Biochemist: The target is the DUF3783 domain-containing protein from Caldisericum exile, possibly just one domain of it: MAKKFLLLGNFTNEEIVKIMQKVKEVINIEDVIFATLTETVKEWKVKDWLKELEEEDAYFKKQKSNK

The starting binder is an antibody Fv: VH: EVQLVESGGGLVQPGGSLRLSCAASGYTLSDIFAHWVRQAPGKGLEWVGMIDLDDGFKRFNPNFKDRFTISADTSKNTAYLQMNSLRAEDTAVYYCATLDGDIPFFAYWGQGTLVTVSS VL: DIQMTQSPSSLSASVGDRVTITCKSSQSVFSFRTMKYSLAWYQQKPGKAPKLLIYWGDELQSGVPSRFSGSGSGTDFTLTISSLQPEDFATYYCQQRISISPTFGQGTKVEIK

Predicted starting complex, target first:
Amino acid sequence: MAKKFLLLGNFTNEEIVKIMQKVKEVINIEDVIFATLTETVKEWKVKDWLKELEEEDAYFKKQKSNK
Amino acid sequence: EVQLVESGGGLVQPGGSLRLSCAASGYTLSDIFAHWVRQAPGKGLEWVGMIDLDDGFKRFNPNFKDRFTISADTSKNTAYLQMNSLRAEDTAVYYCATLDGDIPFFAYWGQGTLVTVSS
Amino acid sequence: DIQMTQSPSSLSASVGDRVTITCKSSQSVFSFRTMKYSLAWYQQKPGKAPKLLIYWGDELQSGVPSRFSGSGSGTDFTLTISSLQPEDFATYYCQQRISISPTFGQGTKVEIK
């Protein structure tokens, strides 16, 4: 159950939306965690950032399914 | 509908401990996320932390590191906030709150329970 | 940590006035997970718990009067009360929750003039 990560830096919101639309044409977007480079994560080790992204993804998917 | 009732507040001396309870009722009780939010007298809202009552997943505001812990008893649909080494600045009304479905904001709040830390 | 700064800290207004409160986040709160701004507004009256008014930046919570509206983008958000009513004198808080840990603005007190 390996998650795919798409990590995006310095794109505008409009560019990110277009990128996500194109990715959806190629792969199942439900298997992909999209994240943007922010000032908050800029100094993190990549391994710590990816772990946090996995925990967030799991949390929000569980919240959605509890509907 | 979801109802939340806090209890366990009171007067405590600095350095003391207190355990707050948040009892949840309504449909889909086993799937709720319990959040604790506090408000010092005359001040704004400050998030303390959360727990998933189903699997025990939790997060804390780092400002409270090590002094507070959150736990749950799923069989009683109750979350707990254990507060240790209490200080005067912990004086506040403590609310529990939860979400409505997939909307990640606090749609349901309890009435709050007052904690006063004073010598 | 994402800081939320509200303006003004307090204001005085009369019944019928249009009231505008702003909230600024220290970084974007746009969620690509939902394609919405992860921003909410709460109303709180003395001695009462907060009440959710607006979520996703501009969506009205069930049971909230239509005179309340939310707007904004990027880092700048606004709560508007189009015609202030006596029951609207309260303190208002914005909140971000782009991730698991939310933060609140410091509050804006709306008082009767």

Where does it sit?

Structural biologist: I number each chain sequentially, with H: for heavy, L: for light and no prefix for the target. Light-chain CDR1 covers a hydrophobic patch around I16, V17 and M20. Both chains surround the helix carrying Y59, while heavy-chain CDR2 pairs charges with E52, E55 and K62. All structures and binding effects here are model predictions, so experiments might disagree.

Biochemist: What does L:F32L, in light-chain CDR1, do?

Structural biologist: It outperforms the start in silico and becomes the working design. The phenylalanine lies against I16, M20 and T36. Leucine keeps the first two and trades T36 for the strand residues F34 and A35, while L:F30 picks up N13. A branched side chain probably fits between helix and strand more comfortably than a flat ring.

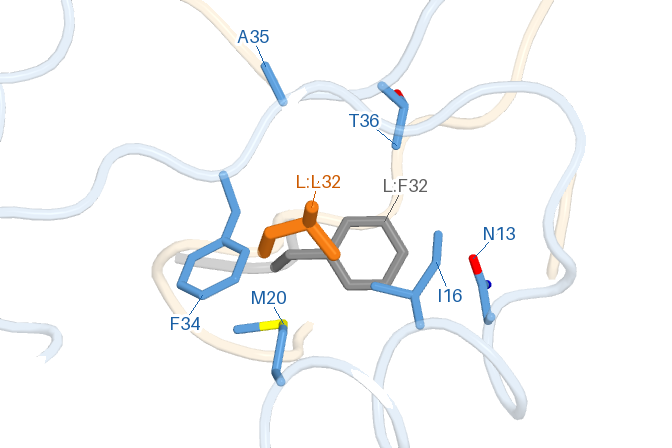
L:F32L is shown with I16, M20, F34, A35 and T36, with the old side chain gray, the new one orange and target residues blue. Dashes in these pictures mark polar contacts in a single prediction; the text goes by what most predictions agree on, which may be fewer bonds.

Biochemist: How about H:G101L with H:P104G, in heavy-chain CDR3?

Structural biologist: This mutant ranks better, and both changes are carried forward. Leucine rests against Q63, which the glycine only grazes, and position 104 stays peripheral. L:R97 gains a hydrogen bond to Q63, although some packing on Y59 and the L:S99 bond to E56 disappear. Moving the glycine and removing a proline may let the loop settle differently, but I cannot credit either change alone.

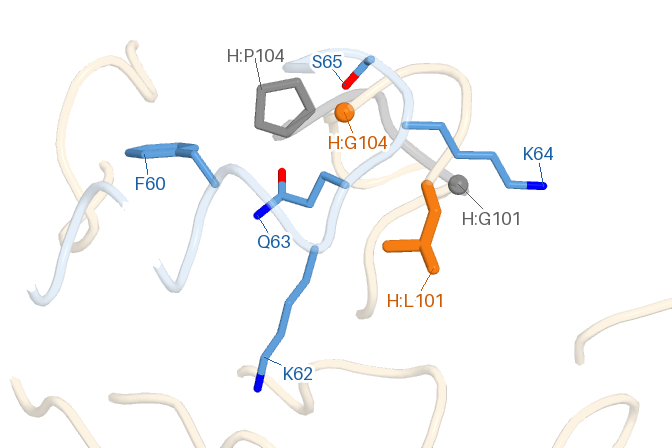
H:G101L and H:P104G appear with F60 and target residues K62 through S65.

Biochemist: And L:F30P together with L:L32F?

Structural biologist: The pair ranks far worse, so the working design stays. L:F30 meets N13 and L:L32 fills the hydrophobic patch, but the mutant has no reliable pose from which to read new contacts. Proline could distort the loop, and phenylalanine at 32 undoes an earlier gain; their shares cannot be separated.

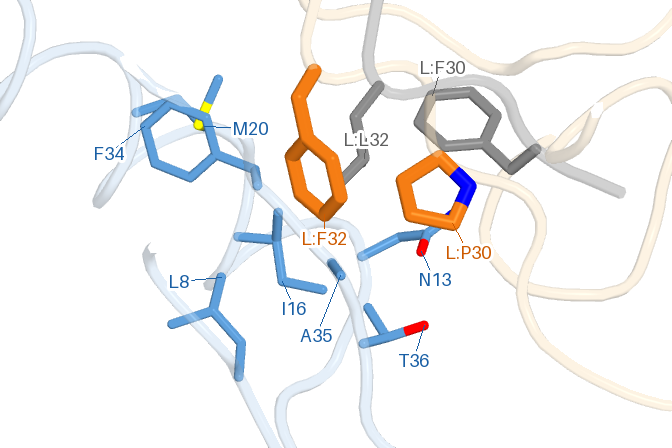
L:F30P and L:L32F are drawn near N13, I16, M20, F34 and A35.

Biochemist: What happens with L:T34D, in the same loop?

Structural biologist: It ranks about level and is not kept. Threonine has no consistent partner, whereas aspartate forms a salt bridge with K64, and H:L101 reaches N66. An exposed ion pair may repay little more than the cost of displacing water from its charges.

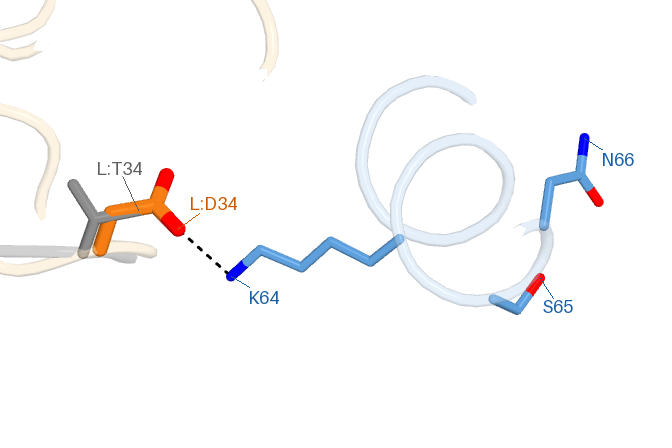
L:T34D is shown beside K64, S65 and N66.

Biochemist: What about its neighbour, L:M35L?

Structural biologist: That change outperforms the working design in silico and joins it. Methionine packs against V17 and M20, yet leucine merely brushes V17, so the contacts do not explain the gain. Perhaps a shorter, less flexible side chain helps the loop settle.

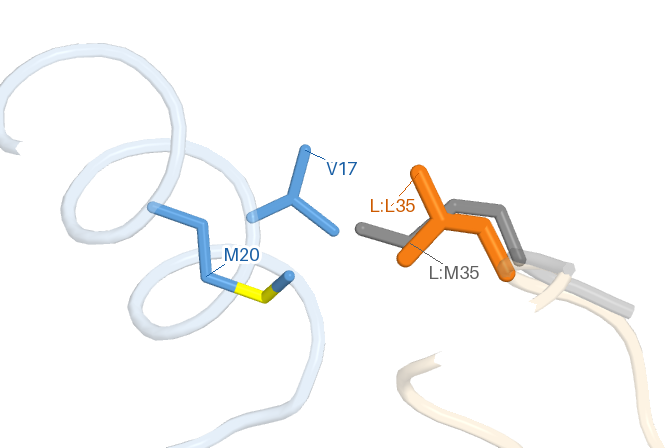
L:M35L appears with V17 and M20.

Biochemist: How does H:L29S, in heavy-chain CDR1, fare?

Structural biologist: Its ranking is essentially unchanged, and leucine stays. Neither residue makes lasting contact with the target, which probably explains the indifference.

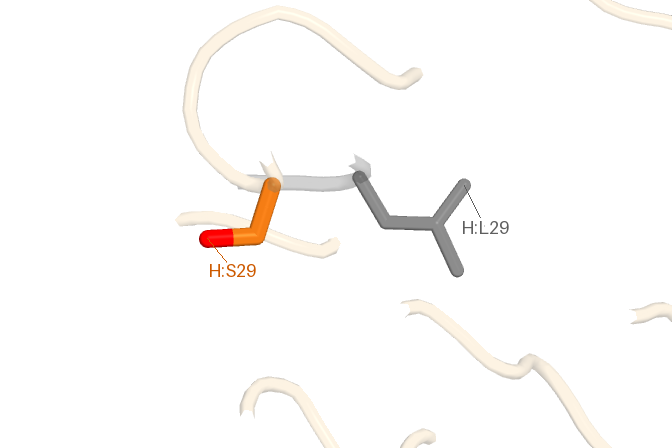
H:L29S is shown with no target residue near enough to draw.

Biochemist: Back in light-chain CDR1, what does L:F30L do?

Structural biologist: It underperforms in silico and is dropped. In the working design, the ring spans N13 and V17. Leucine holds N13 but switches to I16, which L:L32 loses, and L:Q27 gives up its hydrogen bond to T40. New links from L:S28 to N13 and H:D102 to K64 apparently do not compensate. The ring may help position the loop in this setting.

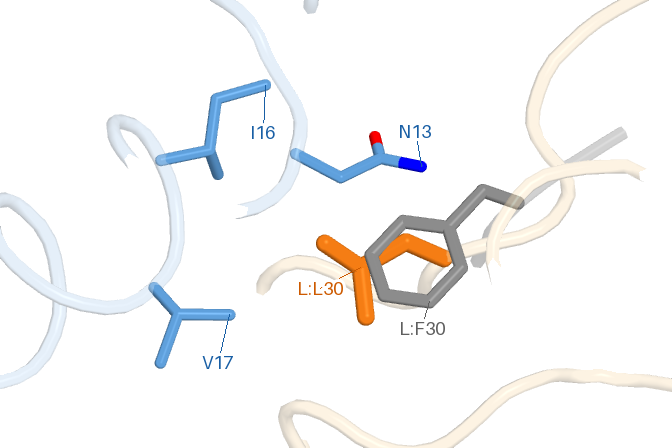
L:F30L is drawn with N13, I16 and V17.

Biochemist: And L:R33Y?

Structural biologist: The mutant ranks about the same, so arginine remains. Arginine lies along D57 and F60 and forms a salt bridge with D57. Tyrosine keeps that packing, hydrogen-bonds to D57 and also reaches K61 and N66, while L:R97 loses its bond to Y59. A large side chain with a polar tip seems sufficient here, charged or not.

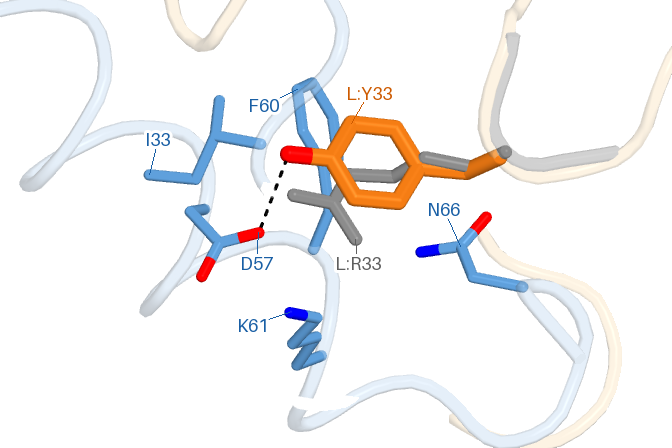
L:R33Y appears with D57, F60, K61 and N66.

Biochemist: What of L:R97V with L:I100H, in light-chain CDR3?

Structural biologist: Together they underperform badly in silico, and neither is kept. Arginine hydrogen-bonds to Y59 and Q63; valine can do neither and only skims F60. Histidine retains isoleucine's packing on E56 and Y59, but exchanges E55 for a hydrogen bond to E52. H:H35 also loses its bond to Y59. I suspect the dismantled polar network around that tyrosine, though neither change is isolated.

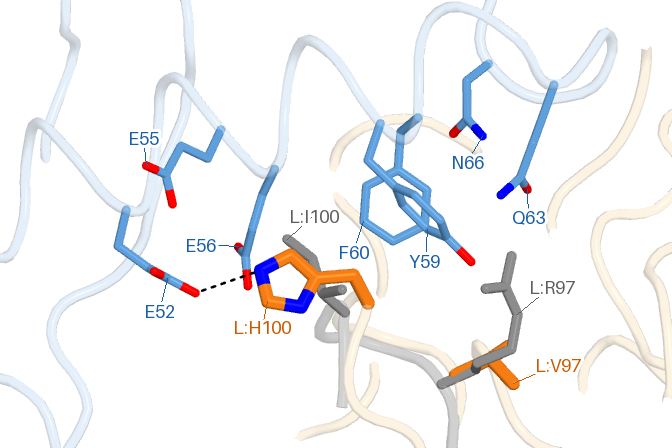
L:R97V and L:I100H are shown with E52, E55, E56, Y59, F60 and Q63.

Biochemist: How does L:S28F, in light-chain CDR1, turn out?

Structural biologist: It ranks worse, and serine stays. Serine hardly reaches N13, while phenylalanine packs against N13 and I16. However, neighbouring L:Q27 loses both T38 and T40, and H:F33 loses Q63. The added bulk may win local contact by disturbing the fit elsewhere.

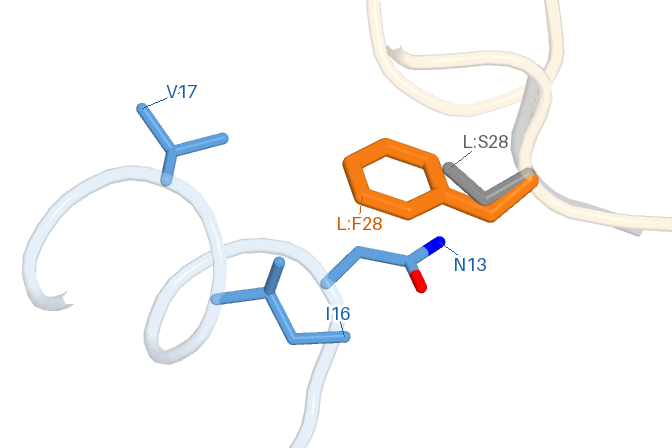
L:S28F is drawn with N13, I16 and V17, with the old binder overlaid on the new pose.

Biochemist: What about H:R59K, in heavy-chain CDR2?

Structural biologist: The lysine mutant underperforms in silico and is set aside. Both residues form salt bridges with E52 and E55, so charge alone does not explain it. Hydrogen bonds from L:Y37 to N13 and L:R97 to Y59 vanish, as does the H:F33 contact with Q63. Arginine's broad guanidinium group might hold the two glutamates in a more favorable geometry.

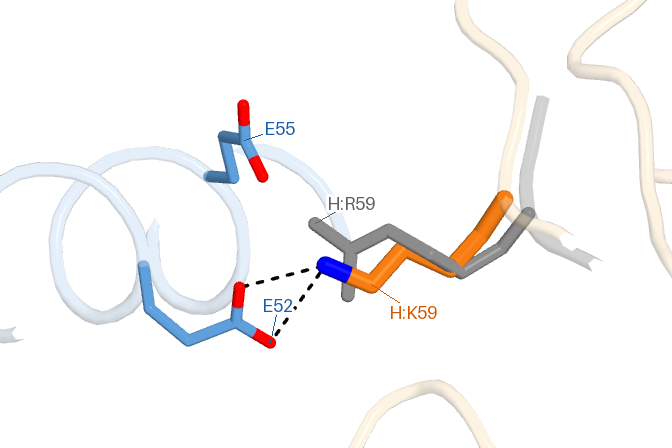
H:R59K appears with E52 and E55.

Biochemist: And H:L101S, in heavy-chain CDR3?

Structural biologist: The ranking barely moves, and the working design keeps leucine. Serine gives up the packing on Q63 but preserves the backbone-to-backbone hydrogen bonds with K64 and S65. That suggests the main chain matters more here than a hydrophobic side chain.

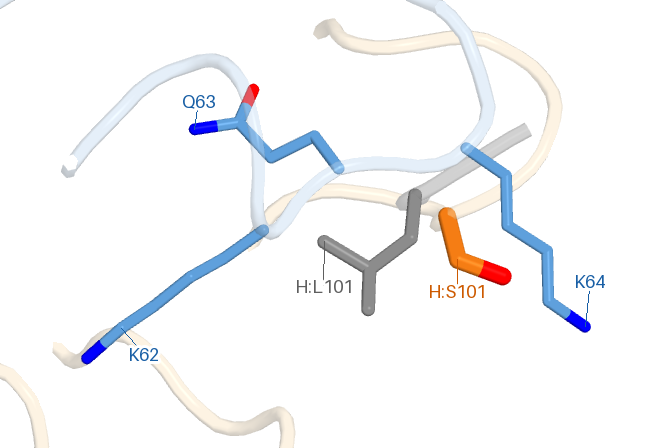
H:L101S is shown with K62, Q63 and K64.

Biochemist: What happens when H:L99V accompanies L:T34D?

Structural biologist: They rank on a par with the working design and are not adopted. In heavy-chain CDR3, the shorter valine largely withdraws from Q63. Aspartate again bridges to K64, where threonine only grazes S65 and N66. Both effects could be small, or they could cancel.

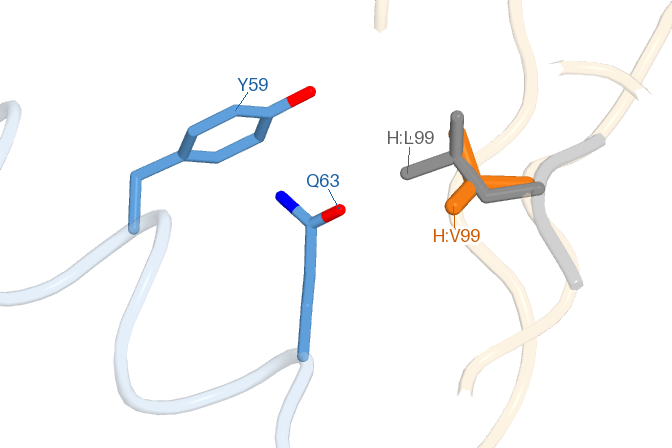
The H:L99V change is drawn with Y59 and Q63.

Biochemist: And L:F30L combined with L:T34D?

Structural biologist: This mutant also ranks about even, so nothing is carried forward. Leucine keeps N13 but loses the ring's contact with V17, and aspartate pairs with K64. Since L:F30L alone ranks worse, aspartate appears to offset that cost, despite bringing no gain by itself earlier. This time L:L32 keeps I16 and L:Q27 keeps T40, which may matter.

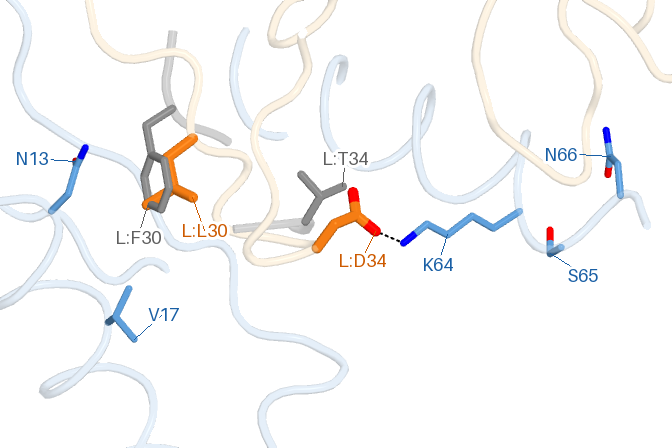
L:F30L and L:T34D appear with N13, V17, K64, S65 and N66.

Biochemist: How about H:D102S with H:I103Y, in heavy-chain CDR3?

Structural biologist: The combination underperforms in silico and is discarded. Aspartate lightly touches K64 and S65, and isoleucine S65. Afterwards, serine just reaches N66 and tyrosine finds no steady partner. Such faint contacts explain little; lost charge near K64 or an altered loop shape are both possible.

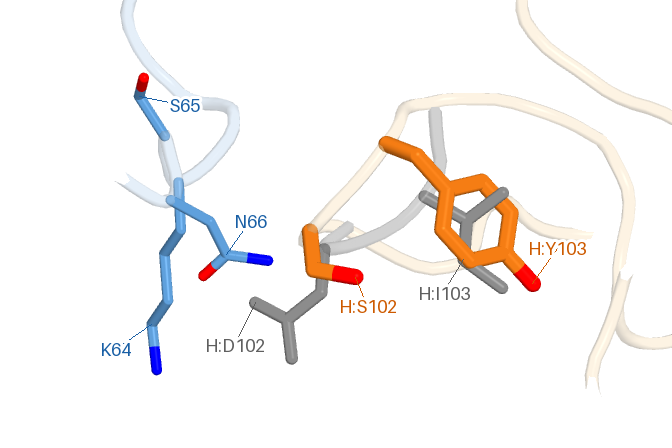
H:D102S and H:I103Y are shown with K64, S65 and N66.

Biochemist: What does L:S28L do?

Structural biologist: It ranks worse and is not retained. Leucine contacts N13, I16 and V17, far more than serine does, but the pose shifts. L:F30 leaves N13 for M20, and L:Q27 again loses T38 and T40. As with phenylalanine, a large hydrophobic residue here seems to displace its neighbours.

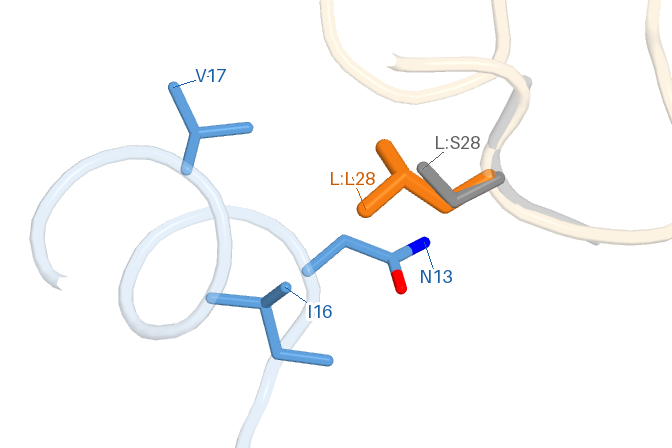
L:S28L is drawn with N13, I16 and V17, with the old binder superimposed on the new pose.

Biochemist: Which design comes out best overall?

Structural biologist: The one carrying L:F32L, H:G101L, H:P104G and L:M35L. It ranks far better than the start, with moderate confidence in its predicted interface. Its sequence is: VH: EVQLVESGGGLVQPGGSLRLSCAASGYTLSDIFAHWVRQAPGKGLEWVGMIDLDDGFKRFNPNFKDRFTISADTSKNTAYLQMNSLRAEDTAVYYCATLDLDIGFFAYWGQGTLVTVSS VL: DIQMTQSPSSLSASVGDRVTITCKSSQSVFSLRTLKYSLAWYQQKPGKAPKLLIYWGDELQSGVPSRFSGSGSGTDFTLTISSLQPEDFATYYCQQRISISPTFGQGTKVEIK

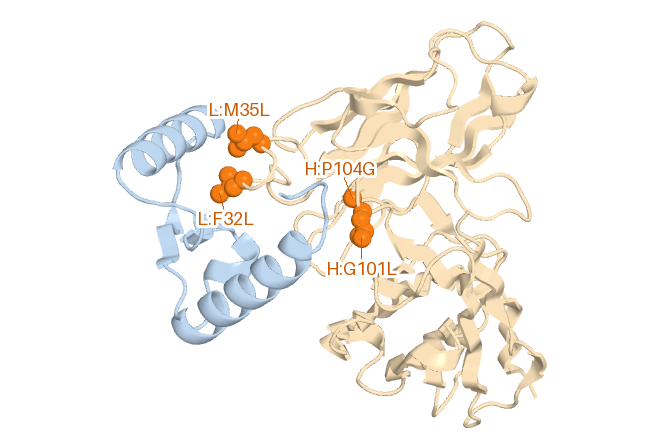
The whole final complex shows the target in pale blue and the binder in pale orange, with side chains that differ from the start as orange spheres.

Biochemist: So what does this target want from a binder?

Structural biologist: At the hydrophobic patch, the predictions favor leucine at L:32 against I16, M20, F34 and A35, leucine over methionine at L:35, and phenylalanine at L:30 over N13 and V17. A small residue at L:28 appears to leave L:Q27 free to reach T38 and T40.

Around Y59, the preferred design combines packing from H:F33, H:M50 and L:I100 with hydrogen bonds from H:H35 and L:R97. Arginine is favored at H:59 for E52 and E55. H:D52, H:D54 and H:D55 surround K62, although those aspartates are never varied. Heavy-chain CDR3 pairs its backbone with K64 and S65, with glycine at H:104 and either leucine or serine at H:101. Arginine or tyrosine at L:33 can serve D57 and F60.

The predictions argue against bulky hydrophobic residues at L:28, lysine at H:59, and the pairs L:F30P with L:L32F, L:R97V with L:I100H, and H:D102S with H:I103Y. Above all, they favor preserving the fit across the whole site over adding a local contact that displaces others.